# Redesigning an antibody Fv against a Stenotrophomonas blue light sensor protein

Target sequence: MPLRAIAYASEAIPGLSMDHVDDLSRGAARFNLEAGVTGVLLYDGHRFLQYIEGPEDSINVVYSRILGARSHCELLELGRGRVSGRFFPYWSMRLLWTDPADIRSVARGNWSGLSRGGALRQLGQVVAPHLA

Starting Fv: VH: EVQLVESGGGLVQPGGSLRLSCAASGFTLSDSKMNWVRQAPGKGLEWVGFILSKKSGGTTEYSTSVKGRFTISRDNSKNTLYLQMNSLRAEDTAVYYCARSEYLGILEFWGQGTLVTVSS VL: DIQMTQSPSSLSASVGDRVTITCRASSSIDVLHWYQQKPGKAPKLLIYDTDVLQSGVPSRFSGSGSGTDYTLTISSLQPEDFATYYCQQYYNYKYTFGQGTKLEIK

Here is the predicted structure of the unmutated complex.
Amino acid sequence: MPLRAIAYASEAIPGLSMDHVDDLSRGAARFNLEAGVTGVLLYDGHRFLQYIEGPEDSINVVYSRILGARSHCELLELGRGRVSGRFFPYWSMRLLWTDPADIRSVARGNWSGLSRGGALRQLGQVVAPHLA
Amino acid sequence: EVQLVESGGGLVQPGGSLRLSCAASGFTLSDSKMNWVRQAPGKGLEWVGFILSKKSGGTTEYSTSVKGRFTISRDNSKNTLYLQMNSLRAEDTAVYYCARSEYLGILEFWGQGTLVTVSS
Amino acid sequence: DIQMTQSPSSLSASVGDRVTITCRASSSIDVLHWYQQKPGKAPKLLIYDTDVLQSGVPSRFSGSGSGTDYTLTISSLQPEDFATYYCQQYYNYKYTFGQGTKLEIK
């Protein structure tokens, strides 16, 4: 079965509270669970970085909702394409509060072809301390 | 092709008002965060303010030097950005640019500028 | 608010010279961009996010830095490089430009 993935970075709107981000994440987790989408969302207080993976139709629907969300602007798509397997099968959406340096480092990584040795590896390193 | 064209500059007396326009083409202005940046003659660049995209509520932010006197707005039907300038002072004399911001606050697309002169 | 101070304010140099322009922030930043402006023209983006060249910018331009100290370097100055250069930061929804560095022919 072919899986697709998309990664993007964006800027949070001014005045977005911690409670609002938690609510958005919980809503995304519920929707993504039903869509068969897994992924992670990094947030540093000013910027988001998100990686999502799943069936193509589900990814298209989820990304359309992301593009329309009022909570962020200035979206930069980092990469999209096929993946041979899920990189984060554990969560429908995991919100991680990170340092700005983590988001910057991952966003600057190589997203070409969604290769396992590029930015996905760097993202995995950011996520690893949060695995039980 | 993204293009931005400012207009409405001219001579105005201290305490007066003036409205600048920035006509956008090649993109939907309401989908973008838009900025005004000014440059006094022979001086450096100074950010004036921005307006967020329509989906993000169109919230504005201003530099402290203009807050309370200047208002940024847009008319989505005309794909045009505005800067309303009130209570003008001599130090507001500048070329005014509109600019579209990108991720990380990059200002990639600029208009040609319009000159505002505040003089008695 | 974060203040940006460029050095030098002006600089005379010859074609072929290596020139360095610095930008210092009043507190630590992580996002810095460089612009070139020629007389009568709008600024043009050269380098974004510290060291990434904008499309169409010659490889003789380079950027570096972190924290409070950032540098734009032109490795071999060309006649078309005589212009004014600005750094720009963006933090907490506010923009700040350096005061500019004017690069003139010697």

The site on this blue light sensor combined strand residues around Glu11 and Arg47, loops bearing Ile13, Pro14 and Glu74, and a helix carrying Arg104 and Arg108. Antibody residues are marked VH or VL and numbered sequentially along each chain; unmarked residues are the target's. All structures and binding effects here were computed, not measured.

## Design 1: VH K54Q, VL Y90Q and VL Y93K

In CDR-L3, VL Tyr90 hydrogen-bonded to Glu11, and VL Tyr93 lay against Glu11, Ile13 and Pro14. CDR-H2's VH Lys54 only grazed Arg70.

Predicted binding was sharply reduced. Neither glutamine held a contact, and VL Lys93 kept only Pro14, suggesting that the lost rings mattered.

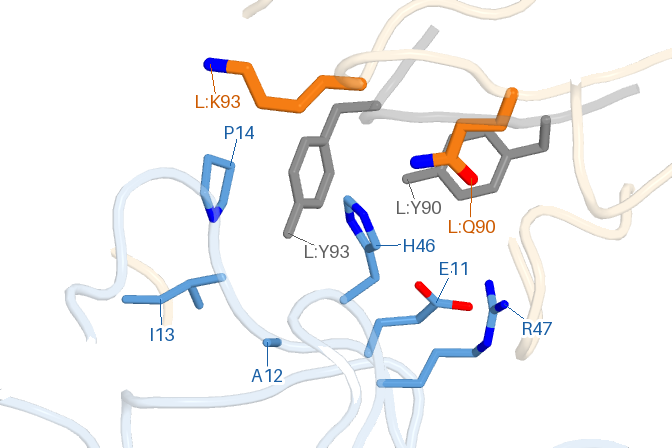
VL Y93K and Y90Q near Glu11, Ile13 and Pro14, with old side chains gray, new ones orange and target residues blue. Throughout, dashed lines are the polar contacts of just the one model drawn; the text goes by what most predictions agree on, which may be fewer bonds.

## Design 2: VH L52P and VL Y90D

Proline replaced VH Leu52, which rested on Ile13, and aspartate replaced Glu11's partner VL Tyr90.

Predicted affinity fell steeply, and no reliable complex emerged. Aspartate may have repelled Glu11, or proline distorted CDR-H2.

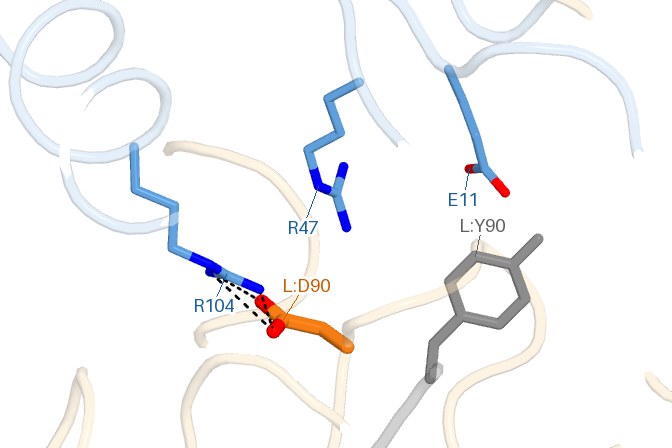
VL Y90D with Glu11, Arg47 and Arg104.

## Design 3: VH S56E and VH Y103K

VH Ser56 hydrogen-bonded to the His72 backbone, while VH Tyr103 in CDR-H3 covered Ala9, Ser10 and Leu76.

With both positions charged, the Fv was predicted to bind far worse, in an uncertain orientation. Lysine probably suited that largely nonpolar patch poorly.

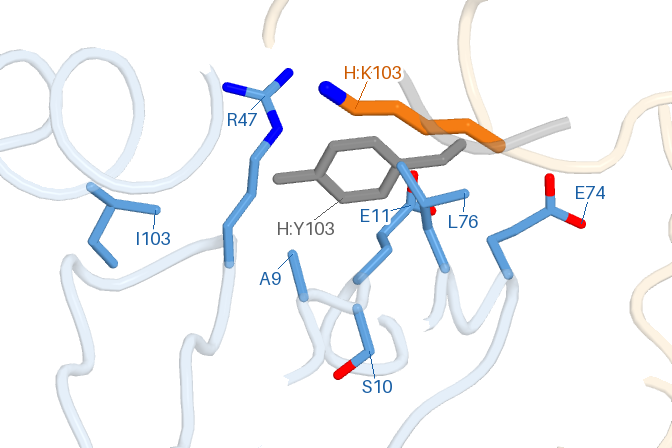
VH Y103K, overlaid on the parent's pose, near Ala9, Ser10 and Leu76.

## Design 4: VH K54R, VL D51N and VL Y90L

VL Asp51 in CDR-L2 formed a salt bridge with Arg108, VL Tyr90 bonded to Glu11, and VH Lys54 brushed Arg70.

The combination was computed to be strongly unfavorable. VL Asn51 offered Arg108 only a neutral hydrogen bond, VL Leu90 hardly reached Glu11, and VH Arg54 found no partner. Either weakened VL contact could have been responsible.

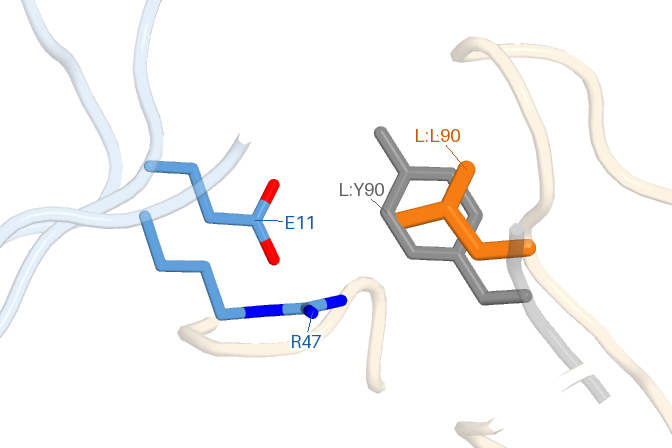
VL Y90L beside Glu11 and Arg47.

## Design 5: VH Y103M and VL D49S

Methionine replaced the VH Tyr103 ring over Ala9, Ser10 and Leu76. Serine replaced VL Asp49, which paired with Arg104 and Arg108.

These substitutions were predicted to diminish binding greatly, leaving no dependable pose. Flat packing and charge pairing had disappeared together, so their costs could not be separated.

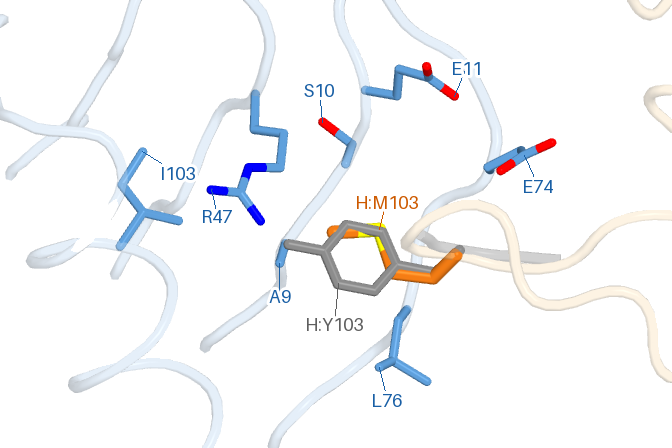
VH Y103M with Ala9, Ser10 and Leu76.

## Design 6: VH E102K, VH Y103W and VH L104V

These CDR-H3 substitutions changed VH Glu102, at the fringe of Glu74; VH Tyr103, over the strands; and VH Leu104, against Arg47.

Predicted affinity fell. VH Trp103 kept the tyrosine's packing and added Arg47, while VH Lys102 stayed peripheral. The shorter VH Val104 nearly lost Arg47, one possible cause.

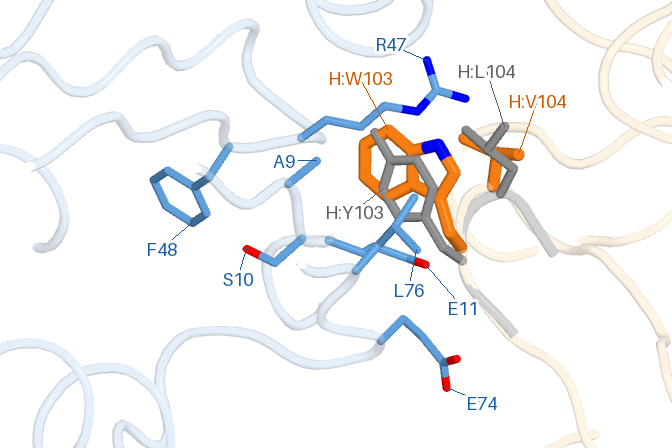
VH Y103W and L104V near Ala9, Arg47 and Leu76.

## Design 7: VH E102V, VH Y103F and VL V52E

VH Tyr103 lost its hydroxyl at the Ala9, Ser10 and Leu76 patch. VH Glu102 and VL Val52 had only skimmed Glu74 and Arg108, respectively.

This design was predicted to bind worse. Yet VH Phe103 retained the patch, reached Arg47 and bonded to Glu74 through its backbone, while the other two stayed marginal. The contacts did not explain the decline.

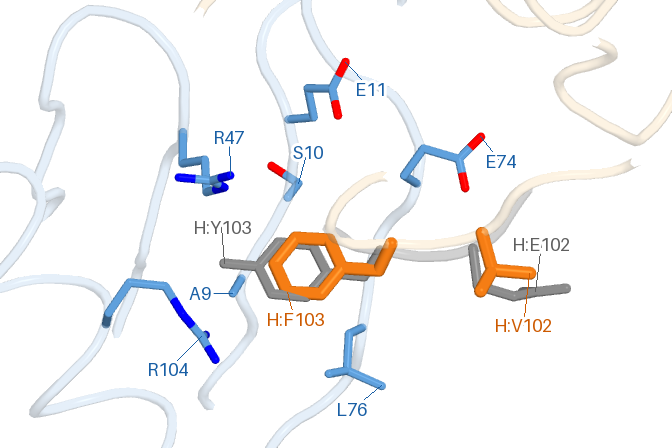
VH Y103F and E102V near Arg47, Glu74 and Leu76.

## Design 8: VH S53G, VH K55A and VL N92G

VH Lys55 touched Gly68 and hydrogen-bonded to Ala69, Arg70 and His72. VL Asn92 leaned on His46, and VH Ser53 had no steady partner.

Predicted binding was essentially unchanged. VH Ala55 barely met the loop and neither glycine engaged the target, though VL Tyr93 picked up His46. The lost contacts appeared dispensable. The starting Fv remained the parent sequence.

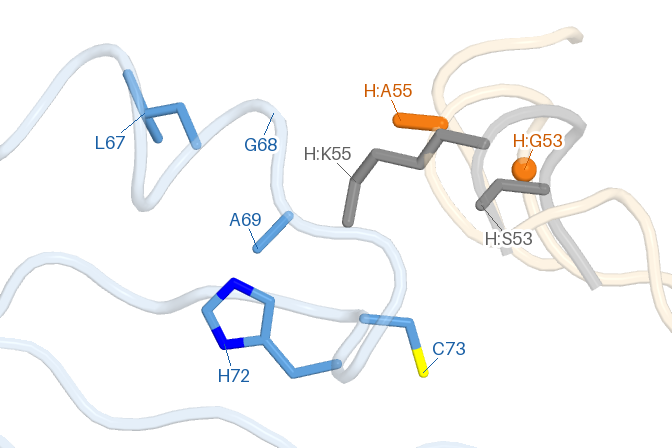
VH K55A and S53G along Gly68, Ala69 and His72.

## Design 9: VL D30N and VL D49T

Two acids became neutral: VL Asp30 in CDR-L1, salt-bridged to Arg47 and touching Arg104, and VL Asp49, paired with Arg104 and Arg108.

Predicted binding was heavily reduced, with no trustworthy pose. As in design 5, removing the charge facing the helical arginines was a plausible cause.

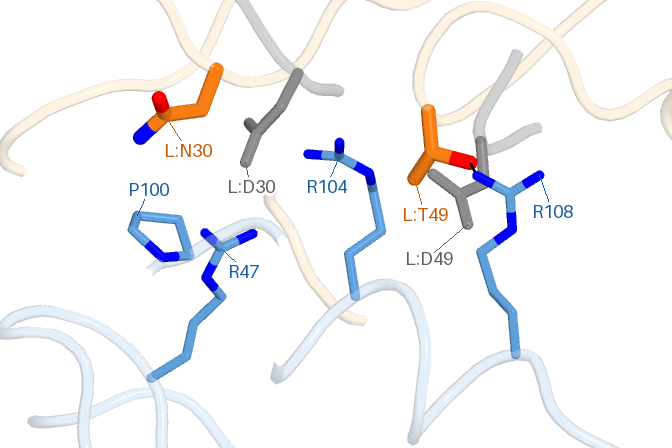
VL D30N and D49T with Arg47, Arg104 and Arg108.

## Design 10: VH S56N, VH E102K and VL D30Q

VH Ser56 bonded to the His72 backbone, VH Glu102 grazed Glu74, and VL Asp30 engaged Arg47 and Arg104.

Predicted affinity rose. VH Asn56 kept His72, bonded to the Arg70 backbone and packed against Ile13. VL Gln30 gave up the salt bridge but lay along Pro100, Ala101 and Arg104. The amides' longer reach may have helped, as might VH Lys102's positive charge near Glu74, despite little contact. All three were carried into the new parent sequence.

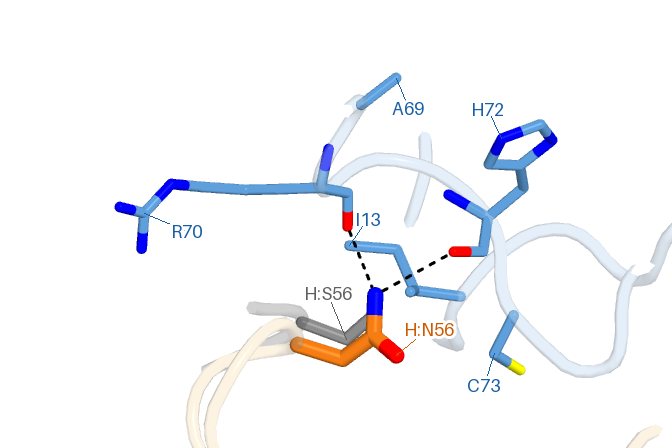
VH S56N with Ile13, Arg70 and His72.

## Design 11: VH K33Y, VL V31D and VL Y90Q

Both VH Lys33, salt-bridged to Glu11 from CDR-H1, and VL Tyr90, hydrogen-bonded to it, were replaced. So was VL Val31, on the margin of Arg47 and Arg104.

The result was computed to be highly unfavorable, and the docking became uncertain. Glu11 had probably lost its polar partners.

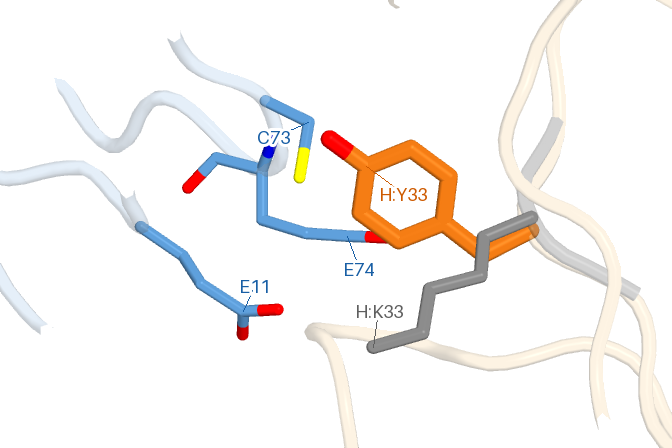
VH K33Y, overlaid on the parent's pose, near Glu11 and Glu74.

## Design 12: VL D49S and VL Y91R

Serine again replaced VL Asp49 opposite Arg104 and Arg108, while arginine replaced VL Tyr91, which brushed His46.

Against the parent sequence, predicted affinity fell sharply. VL Ser49 still hydrogen-bonded to both arginines, and VL Arg91 made no lasting contact. Neutral bonds seemed a poor replacement for salt bridges, though the added positive charge may also have hurt.

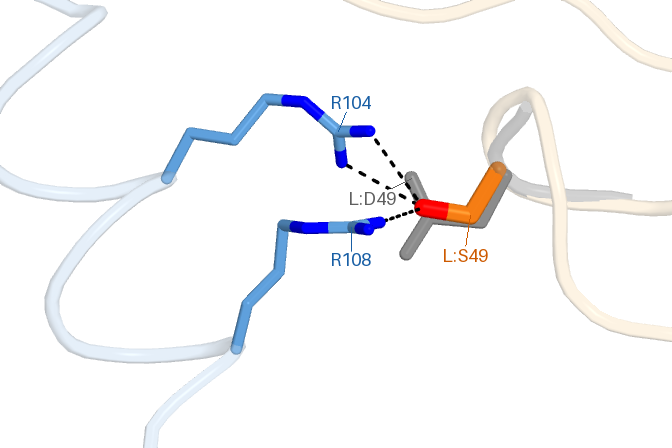
VL D49S facing Arg104 and Arg108.

## Design 13: VH L52P, VH L104P and VL Y93D

Prolines replaced VH Leu52, on Ile13, and VH Leu104, now barely at Arg47. Aspartate replaced VL Tyr93, which spanned Glu11 to Pro14 and His46.

The Fv was predicted to bind much worse and could not be placed reliably. A broad ring had become a small acid near Glu11, and the prolines may have strained their loops.

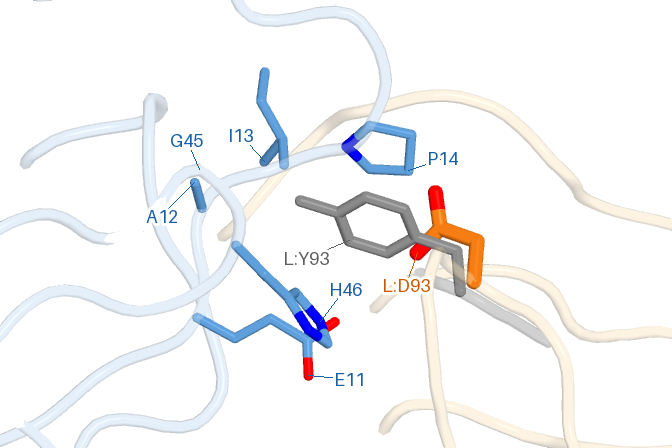
VL Y93D, overlaid on the parent's pose, with Glu11, Ile13, Pro14 and His46.

## Design 14: VH L104V, VL D51E and VL Y90H

VL Asp51 paired with Arg108, VL Tyr90 contacted Glu11 and His46, and VH Leu104 skimmed Arg47.

Though chemically modest, the substitutions were predicted to diminish binding severely, and the pose was doubtful. Histidine may have fallen short of Glu11, or the longer glutamate fitted Arg108 poorly.

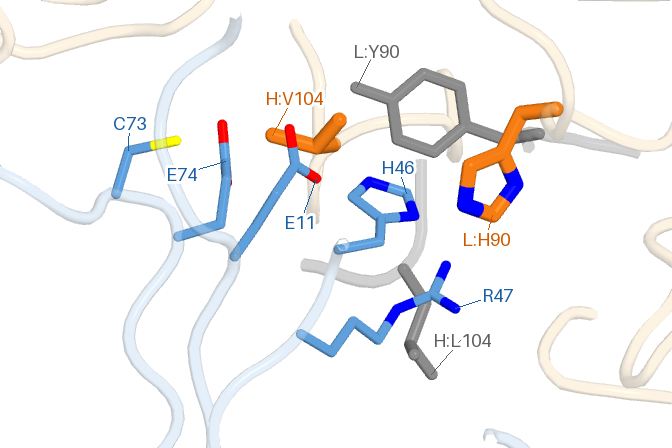
VL Y90H and VH L104V, overlaid on the parent's pose, near Glu11, His46 and Arg47.

## Design 15: VH S53P and VL V52Y

Neither VH Ser53 nor VL Val52 steadily touched the target in the parent sequence.

Proline and tyrosine together were predicted to boost binding. VH Pro53 packed on Cys73 and VL Tyr52 on Arg108. Glu74 lost contact with VH Tyr103 but gained a salt bridge from VH Lys33 and a hydrogen bond from VH Ser101. Proline may have steadied CDR-H2, while aromatic rings suit arginine's flat end. This became the parent sequence.

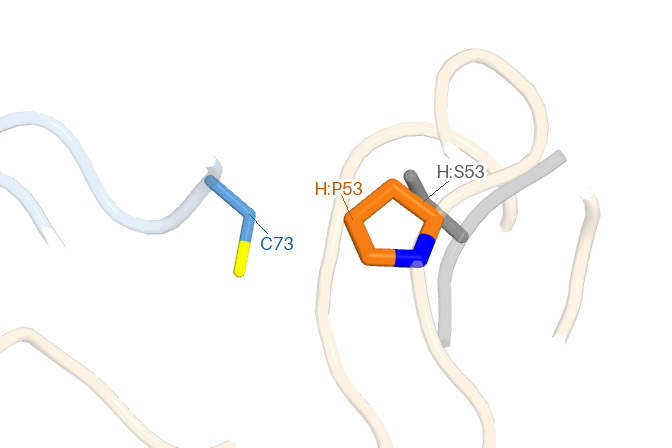
VH S53P beside Cys73.

## Design 16: VH K33N and VL Y90S

Smaller polar residues replaced VH Lys33, now bridging Glu11 and Glu74, and VL Tyr90, against Glu11 and His46.

Predicted binding was greatly reduced. VH Asn33 bonded only to Glu74, and VL Ser90's backbone to Arg47. New CDR-H3 contacts with Glu11 apparently could not replace its lysine and tyrosine.

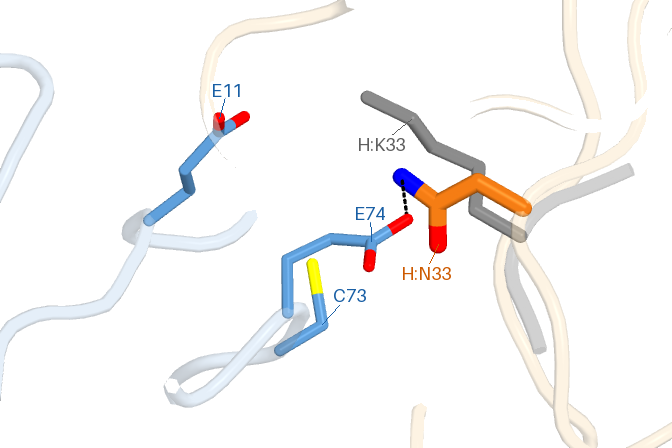
VH K33N with Glu11, Cys73 and Glu74.

## Design 17: VH P53S and VH N56S

VH Pro53, on Cys73, and VH Asn56, contacting Ile13, Arg70 and His72, reverted to serine.

Down went predicted affinity, by a wide margin. VH Ser53 lost contact, VH Ser56 only grazed the loops, and Glu74's bonds to VH Lys33 and VH Ser101 vanished. The original pair of this parent, proline and asparagine, probably seated CDR-H2 and supported its neighbors.

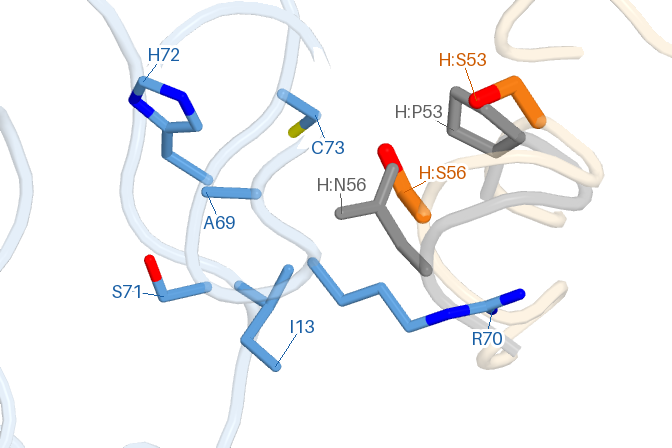
VH N56S and P53S near Ile13, Arg70, His72 and Cys73.

## The resulting Fv

Design 15 was the best overall, carrying VH S53P, S56N and E102K with VL D30Q and V52Y. It was predicted to bind far better than the starting Fv, with a confidently modelled interface.

Final sequence: VH: EVQLVESGGGLVQPGGSLRLSCAASGFTLSDSKMNWVRQAPGKGLEWVGFILPKKNGGTTEYSTSVKGRFTISRDNSKNTLYLQMNSLRAEDTAVYYCARSKYLGILEFWGQGTLVTVSS VL: DIQMTQSPSSLSASVGDRVTITCRASSSIQVLHWYQQKPGKAPKLLIYDTDYLQSGVPSRFSGSGSGTDYTLTISSLQPEDFATYYCQQYYNYKYTFGQGTKLEIK

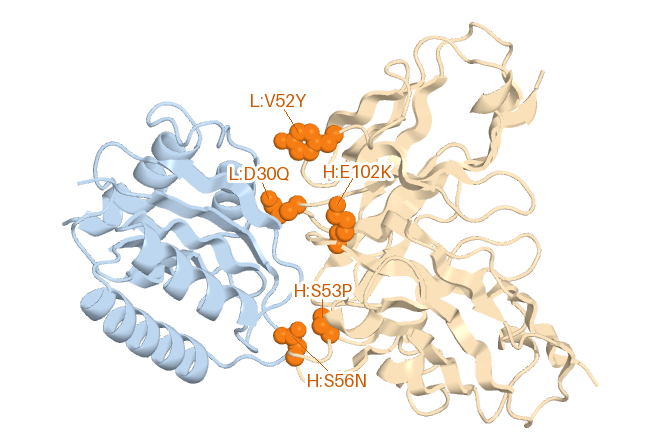
The final complex, with the target pale blue, the Fv pale orange and substituted side chains as orange spheres.

## What this target wants

The predictions favored lysine at VH 33 for Glu11 and Glu74, and tyrosines at VL 90 and 93 for the Glu11 loop and His46. They favored tyrosine at VH 103 over Ala9, Ser10 and Leu76, with leucine at VH 52 on Ile13 and at VH 104 on Arg47. Arg104 and Arg108 were best met by aspartates at VL 49 and 51, flanked by VL Gln30 and VL Tyr52. The loop from Arg70 to Cys73 suited VH Pro53 and VH Asn56, while VH 55 and VL 92 looked tolerant.

The predictions argued against replacing those interface tyrosines, neutralizing the CDR-L2 acids, adding acids near Glu11, or putting proline at VH 52. Because substitutions always came in groups, each single-position preference remains an inference.